The starting design was an antibody Fv that sat against a largely helical face of a HEAT repeat domain-containing protein from Pseudomonas. All structures and binding outcomes described here came from computation, not experiment.

Target, possibly one domain of the protein: MQKPSRNEAIANSYENIYDHGQRVRVKAWVALQAGDMEEAKKLLFIADLCDRSLVKVLARNPIWYS

Starting design: VH: QITLKESGPTLVKPTQTLTLTCTFSGFSLSKRILLVSWIRQPPGKALEWLALILPDYLKINNPSLKSRLTVTKDTSKNQVVLTMTNMDPVDTATYYCARQDRSPAFEYWGQGTLVTVSS VL: DIQMTQSPSSLSTSVGDRVTITCRASQGIDNYLAWYQQKPGKAPKLLIYEASSLASGVASRFSGSGSGTDFTFTISSLQPEDVATYFCQQYEETPFTFGQGTKLEIK

Predicted starting complex, target first:
Amino acid sequence: MQKPSRNEAIANSYENIYDHGQRVRVKAWVALQAGDMEEAKKLLFIADLCDRSLVKVLARNPIWYS
Amino acid sequence: QITLKESGPTLVKPTQTLTLTCTFSGFSLSKRILLVSWIRQPPGKALEWLALILPDYLKINNPSLKSRLTVTKDTSKNQVVLTMTNMDPVDTATYYCARQDRSPAFEYWGQGTLVTVSS
Amino acid sequence: DIQMTQSPSSLSTSVGDRVTITCRASQGIDNYLAWYQQKPGKAPKLLIYEASSLASGVASRFSGSGSGTDFTFTISSLQPEDVATYFCQQYEETPFTFGQGTKLEIK
Repeated sequence: MQKPSRNEAIANSYENIYDHGQRVRVKAWVALQAGDMEEAKKLLFIADLCDRSLVKVLARNPIWYS
Repeated sequence: QITLKESGPTLVKPTQTLTLTCTFSGFSLSKRILLVSWIRQPPGKALEWLALILPDYLKINNPSLKSRLTVTKDTSKNQVVLTMTNMDPVDTATYYCARQDRSPAFEYWGQGTLVTVSS
Repeated sequence: DIQMTQSPSSLSTSVGDRVTITCRASQGIDNYLAWYQQKPGKAPKLLIYEASSLASGVASRFSGSGSGTDFTFTISSLQPEDVATYFCQQYEETPFTFGQGTKLEIK
């Protein structure tokens, strides 16, 4: 049986959301440099949703090492 | 054992900037994915959540106070620092740092430090 | 912001009595609710998380129930050491918010 541990599963979820948010922020920066303010606003909204999701993951699912 | 301890001034004059430090023992901030928060309680009143800091220095402040608050993390000193500008007598409160552990919500709290803001 | 409203504000009852405290959220918070005990001059102590899960080392006379917006905290048989203020806290979304508290006394 090769299931991830509880801590591994939570950390993977956190990292996936974090990585998505970082990719979105890069795209938002590119849109800002291109003067595409509407695309930049849309992407920054998505980045904010990622930030809120990161908090929800950790607040609900603490990762501990003991 | 895991402990949290708040430190900083206990008396601050109106308009001054408050800096509080939360020091952690028994674990390393640099090796953990965990949520740390600052929470305050005016004498005889409800608790108010102020801010949190996540791994990778991502921060979320209470919107009602966000322009006054800065939270930083210094992993080399195992510390989280709260800075709050333009203090007013209504900010008189006991200030706590708190973190989750095995349970959601705030399982570990510091002892708290009373900060009095007066002329 | 999600407001948390507790009832009652204070309660005076006898040792051995069943104590019930309620907490209502202004919008749905699923089961992301905690209950704390706070004695004068002390930091809060976590009693219940996820609405009904007992924190480590907490006496079994404490319990919680509910989901969505309406939550209940119960002490099955009040003990003298349970004199404290009790409050709920939501952790569904930031800003995290606390109920105003219920002061519990023994008559």

Numbering is sequential along each chain. Binder residues are marked HC (heavy chain) or LC (light chain), and unmarked residues belong to the target.

HC I33 lay against Y14, L58 and I63, while HC L52, HC L54 and HC I60 gathered around V55. CDR-H3 reached the target loop at P62 and W64, and LC E92 formed salt bridges with K56 and R60. This design was the first reference, the running best on which a step was built and against which it was judged.

The first step, R to K at HC position 32 and Q to L at HC position 100, was predicted to diminish binding. HC R32 had only grazed Y65, whereas HC Q100 had rested on P62 and hydrogen-bonded to the L58 backbone. A leucine side chain cannot make that bond, but the variant could not be placed reliably, leaving the cause uncertain.

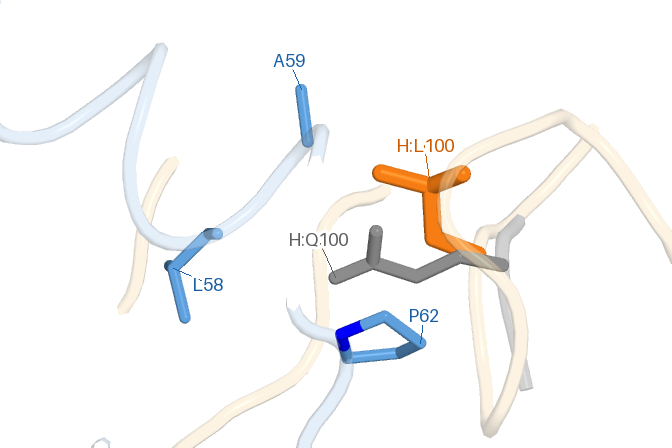
Q to L at HC position 100, overlaid on the reference pose, with the old side chain gray, the new one orange and target L58, A59 and P62 blue. The close-ups each come from a single predicted structure, whose polar contacts are dashed; the description keeps to bonds found in a majority of the models.

Mutating I to F at HC position 33, in CDR-H1, was predicted to boost binding. The ring kept isoleucine's contacts with Y14, L58 and I63 and added A11, probably filling this hydrophobic patch more fully. Nearby, HC F27 and HC K31 settled against Y65, and HC R32 formed a salt bridge with E15. This variant became the reference.

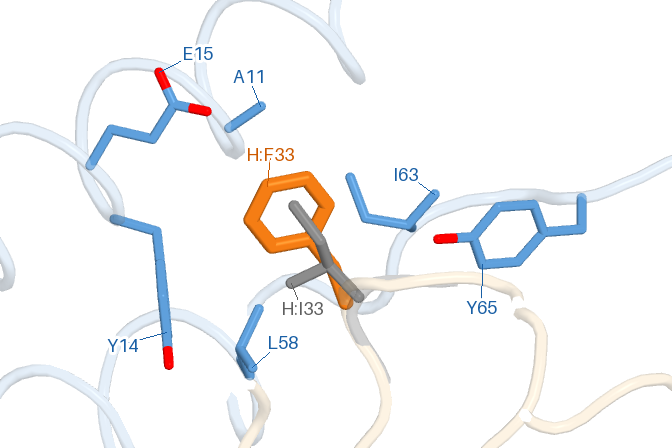
I to F at HC position 33, among target A11, Y14, L58 and I63.

Next came S to T at HC position 103 and E to L at LC position 93, a pair predicted to diminish binding sharply. Threonine, like serine, merely brushed P62, while leucine gave up glutamate's marginal contact with K56. HC R102 lost a backbone hydrogen bond to W64, and HC F27 left Y65. Removing a negative charge near K56 may have mattered, but the mutated residues' faint contacts explained little.

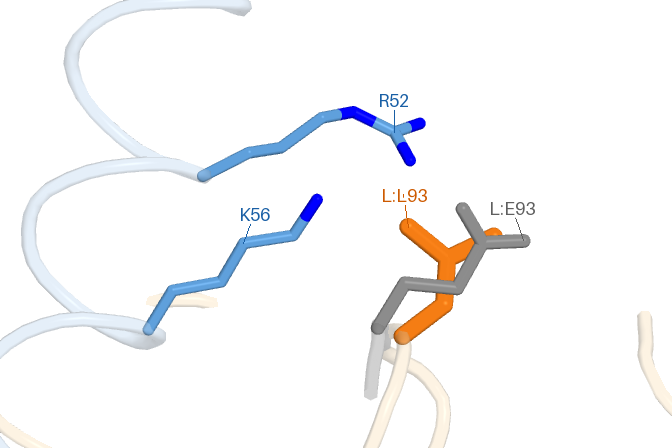
E to L at LC position 93, near target R52 and K56.

Combining L to Q at HC position 58 with R to W at HC position 102 was predicted to diminish binding greatly. Glutamine retained Y18 and added D51. Tryptophan stayed against W64 and reached Y65, but lost the backbone hydrogen bond to W64, perhaps because its bulk displaced CDR-H3.

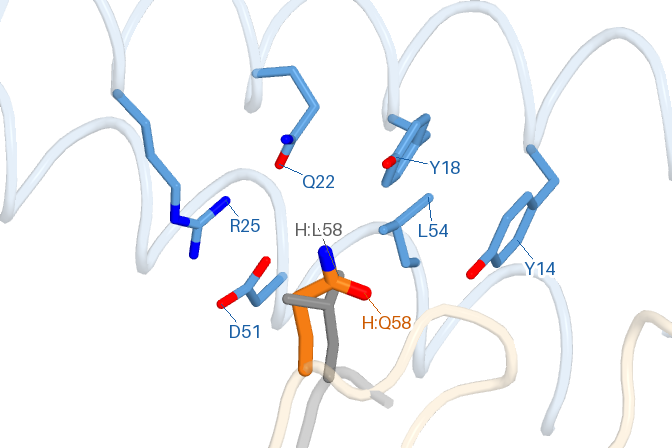
L to Q at HC position 58, near target Y18, D51 and L54.

With L to A at HC position 54 and Y to V at LC position 91, binding was predicted to diminish steeply. The leucine had covered target L54 and V55, and the tyrosine had skimmed A59 and R60. Both mutations removed packing surface, a plausible cost, although no dependable pose emerged to show it.

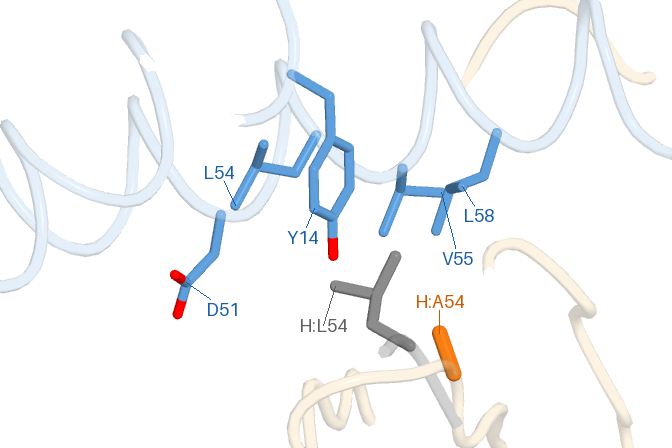
L to A at HC position 54, beside target L54, V55 and L58.

Two CDR-H2 mutations, P to T at HC position 55 and Y to K at HC position 57, were together predicted to boost binding. Threonine gave up proline's contacts with Y14 and L58, and HC L54 took them over, leaving target L54 and V55. Neither residue at HC position 57 touched the target steadily. Removing proline may have let the loop resettle, but the contacts offered no clear explanation. Both mutations were carried forward.

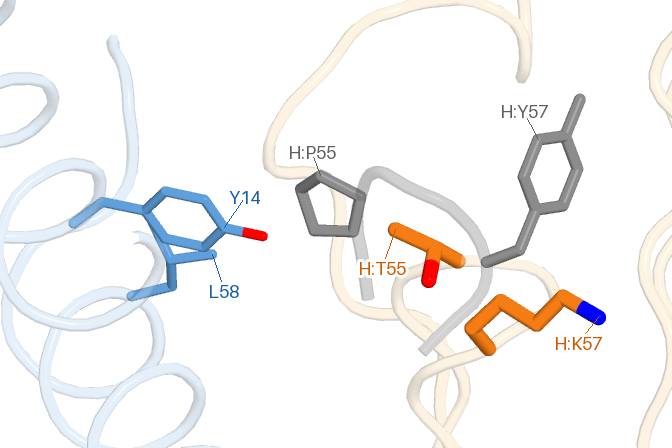
P to T at HC position 55 and Y to K at HC position 57, with target Y14 and L58.

The following step, D to G at HC position 101 and F to W at LC position 96, was predicted to boost binding. Glycine, like aspartate, hardly met the target. In CDR-L3, tryptophan pressed against V55 and A59, which phenylalanine had only grazed, and elsewhere HC T55 gained a hydrogen bond to Y18. The larger ring plausibly closed a gap over these small nonpolar residues, although glycine's share could not be separated. Both mutations entered the reference.

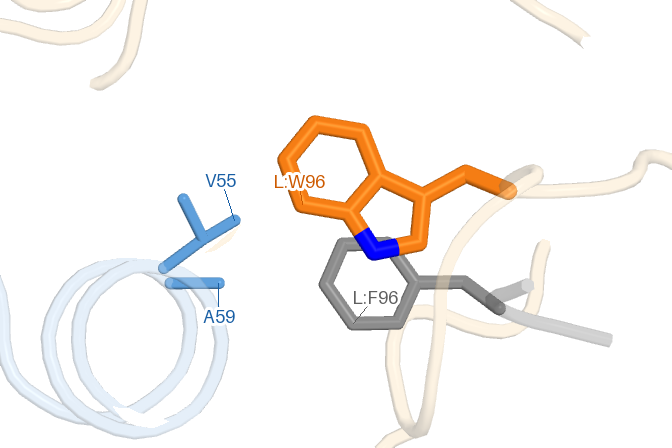
F to W at LC position 96, facing target V55 and A59.

Changing L to W at HC position 54 and Y to Q at LC position 32 was predicted to diminish binding severely. Tryptophan kept target L58 but traded target L54 for V55, while glutamine scarcely touched R60, against which tyrosine had lain. The binder shifted and HC T55 lost its bond to Y18, suggesting crowding in CDR-H2, weaker support at R60, or both.

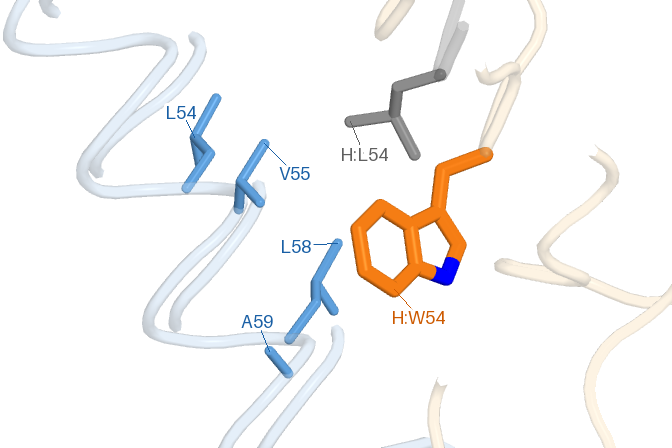
L to W at HC position 54, near target L54, V55, L58 and A59.

Pairing L to I at HC position 52 with Y to W at LC position 91 was predicted to diminish binding greatly. Isoleucine still met V55, and tryptophan turned a glancing contact with A59 into packing. However, HC F27 and HC K31 left Y65, and HC R32 lost its backbone hydrogen bond there. These distant losses may have outweighed the local gain.

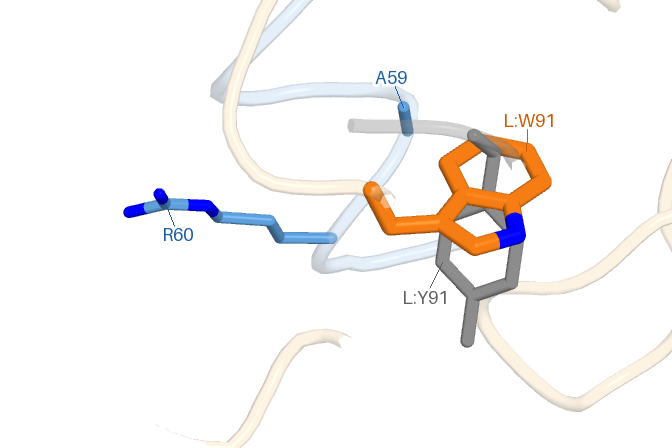
Y to W at LC position 91, beside target A59 and R60.

After K to L at HC position 57 and Y to E at LC position 32, binding was predicted to diminish sharply. The lysine had hovered by Y18, Q22 and D51, and the tyrosine had rested on R60. Glutamate might in principle pair with that arginine, but it lacks a flat ring to lie against it. With no trustworthy pose, this reading remained tentative.

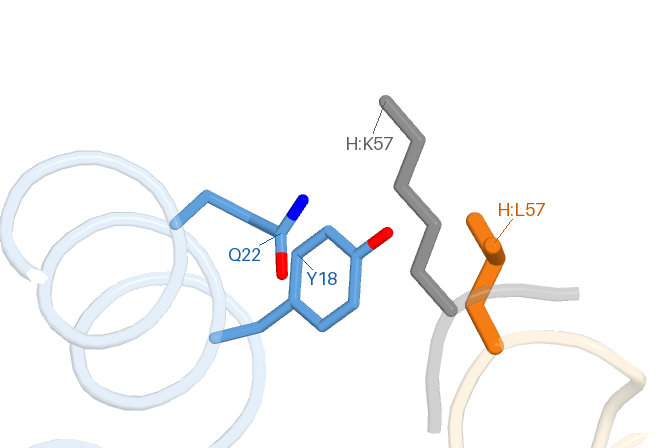
K to L at HC position 57, near target Y18 and Q22.

Together, F to V at HC position 33 and L to F at HC position 58 were predicted to diminish binding steeply. Valine held Y14, L58 and I63 but lost E15, and probably underfilled the patch. HC F58 kept D51 while exchanging Y18 for target L54 and V55, and the bond between HC T55 and Y18 disappeared.

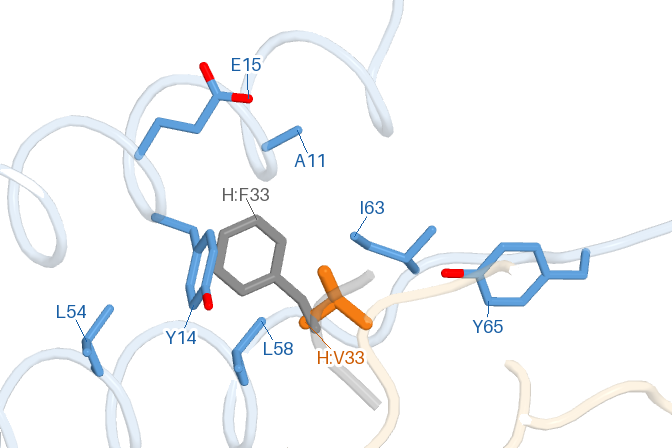
F to V at HC position 33, among target Y14, E15, L58 and I63.

A step joining L to I at HC position 52 with L to P at HC position 54 was predicted to diminish binding severely. Isoleucine preserved the V55 contact, but proline only skimmed V55 and L58, where leucine had packed against target L54 and L58. HC T55 also lost Y18. The short, rigid proline may have both removed packing and distorted the loop.

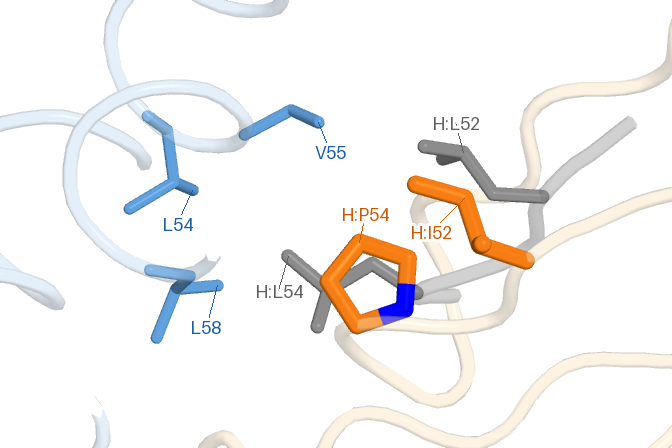
L to P at HC position 54 and L to I at HC position 52, with target L54, V55 and L58.

Mutating L to S at HC position 35 and I to L at HC position 60 was predicted to diminish binding. HC L60 touched R52 and V55 as isoleucine had, whereas serine gave up leucine's contacts with V55 and L58. Leaving that nonpolar surface less covered seemed the likelier cost.

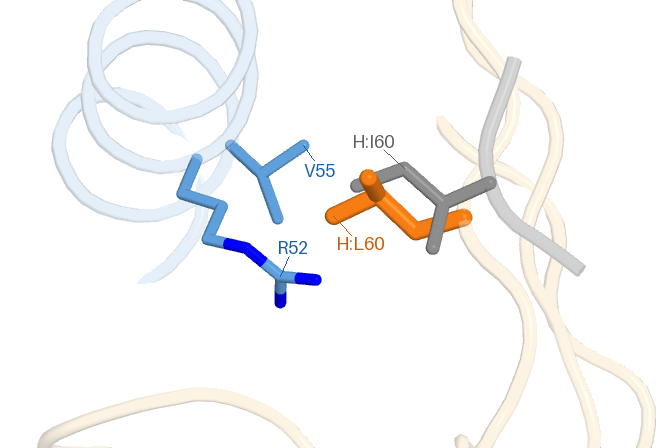
I to L at HC position 60, beside target R52 and V55.

Introducing F to W at HC position 33 and L to W at HC position 52 was predicted to diminish binding greatly. HC W33 lost I63 but added Y18, target L54 and a backbone hydrogen bond to Y65, while HC W52 extended from V55 to L58. Meanwhile HC R32 lost its bond to Y65 and HC L35 left V55, suggesting that the large rings displaced their neighbours.

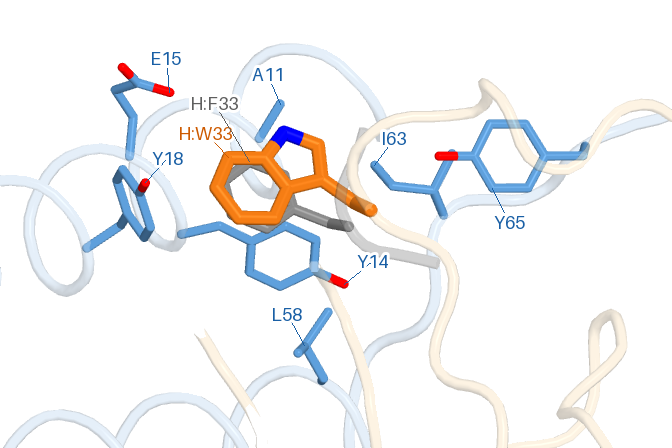
F to W at HC position 33, among target Y14, Y18, L58, I63 and Y65.

With R to L at HC position 32 and Y to L at LC position 91, binding was predicted to diminish. HC L32 kept the backbone hydrogen bond to Y65 but, being uncharged, lost the salt bridge with E15. LC L91 dropped tyrosine's light touch on A59 and R60, and HC Q100 lost its bond to the L58 backbone. Either polar loss could have contributed.

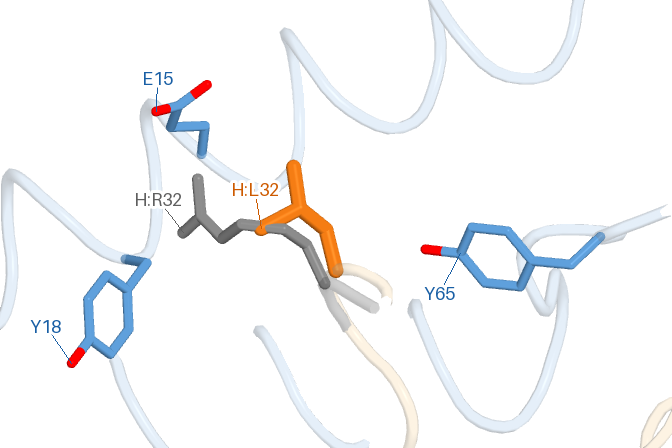
R to L at HC position 32, near target E15, Y18 and Y65.

The best design therefore carried I to F at HC position 33, P to T at HC position 55, Y to K at HC position 57, D to G at HC position 101 and F to W at LC position 96. Together these were predicted to boost binding greatly over the start, with a confidently modelled interface.

Final design: VH: QITLKESGPTLVKPTQTLTLTCTFSGFSLSKRFLLVSWIRQPPGKALEWLALILTDKLKINNPSLKSRLTVTKDTSKNQVVLTMTNMDPVDTATYYCARQGRSPAFEYWGQGTLVTVSS VL: DIQMTQSPSSLSTSVGDRVTITCRASQGIDNYLAWYQQKPGKAPKLLIYEASSLASGVASRFSGSGSGTDFTFTISSLQPEDVATYFCQQYEETPWTFGQGTKLEIK

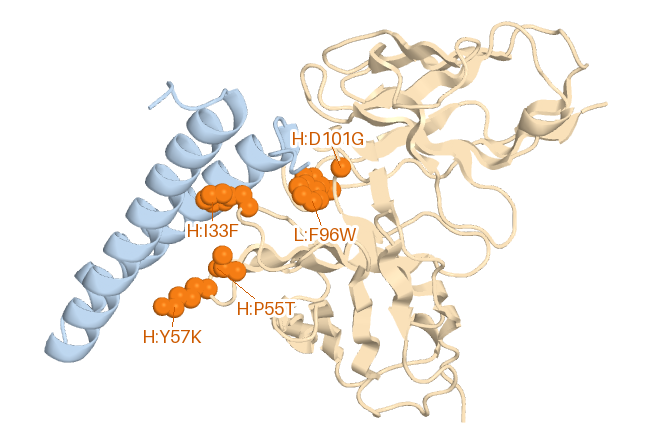
The final complex, with the target pale blue, the binder pale orange and side chains that differ from the start as orange spheres.

The predictions favored closely fitted hydrophobic cover over Y14, V55, L58, A59 and I63. That meant phenylalanine at HC position 33, the only mutation tested alone, with leucines at HC positions 35, 52 and 54 and tryptophan at LC position 96. Around this core they favored matched polar partners: HC R32 for E15, HC T55 for Y18, HC Q100 for the backbone of L58 and A59, and LC E92 for R60, supported by the ring of LC Y32. Variants that shrank the core side chains, put tryptophan at HC positions 33, 52 or 54, or replaced either LC Y32 or LC Y91 were all predicted to bind less well. Such mutations appeared best avoided, although each was tested only alongside another.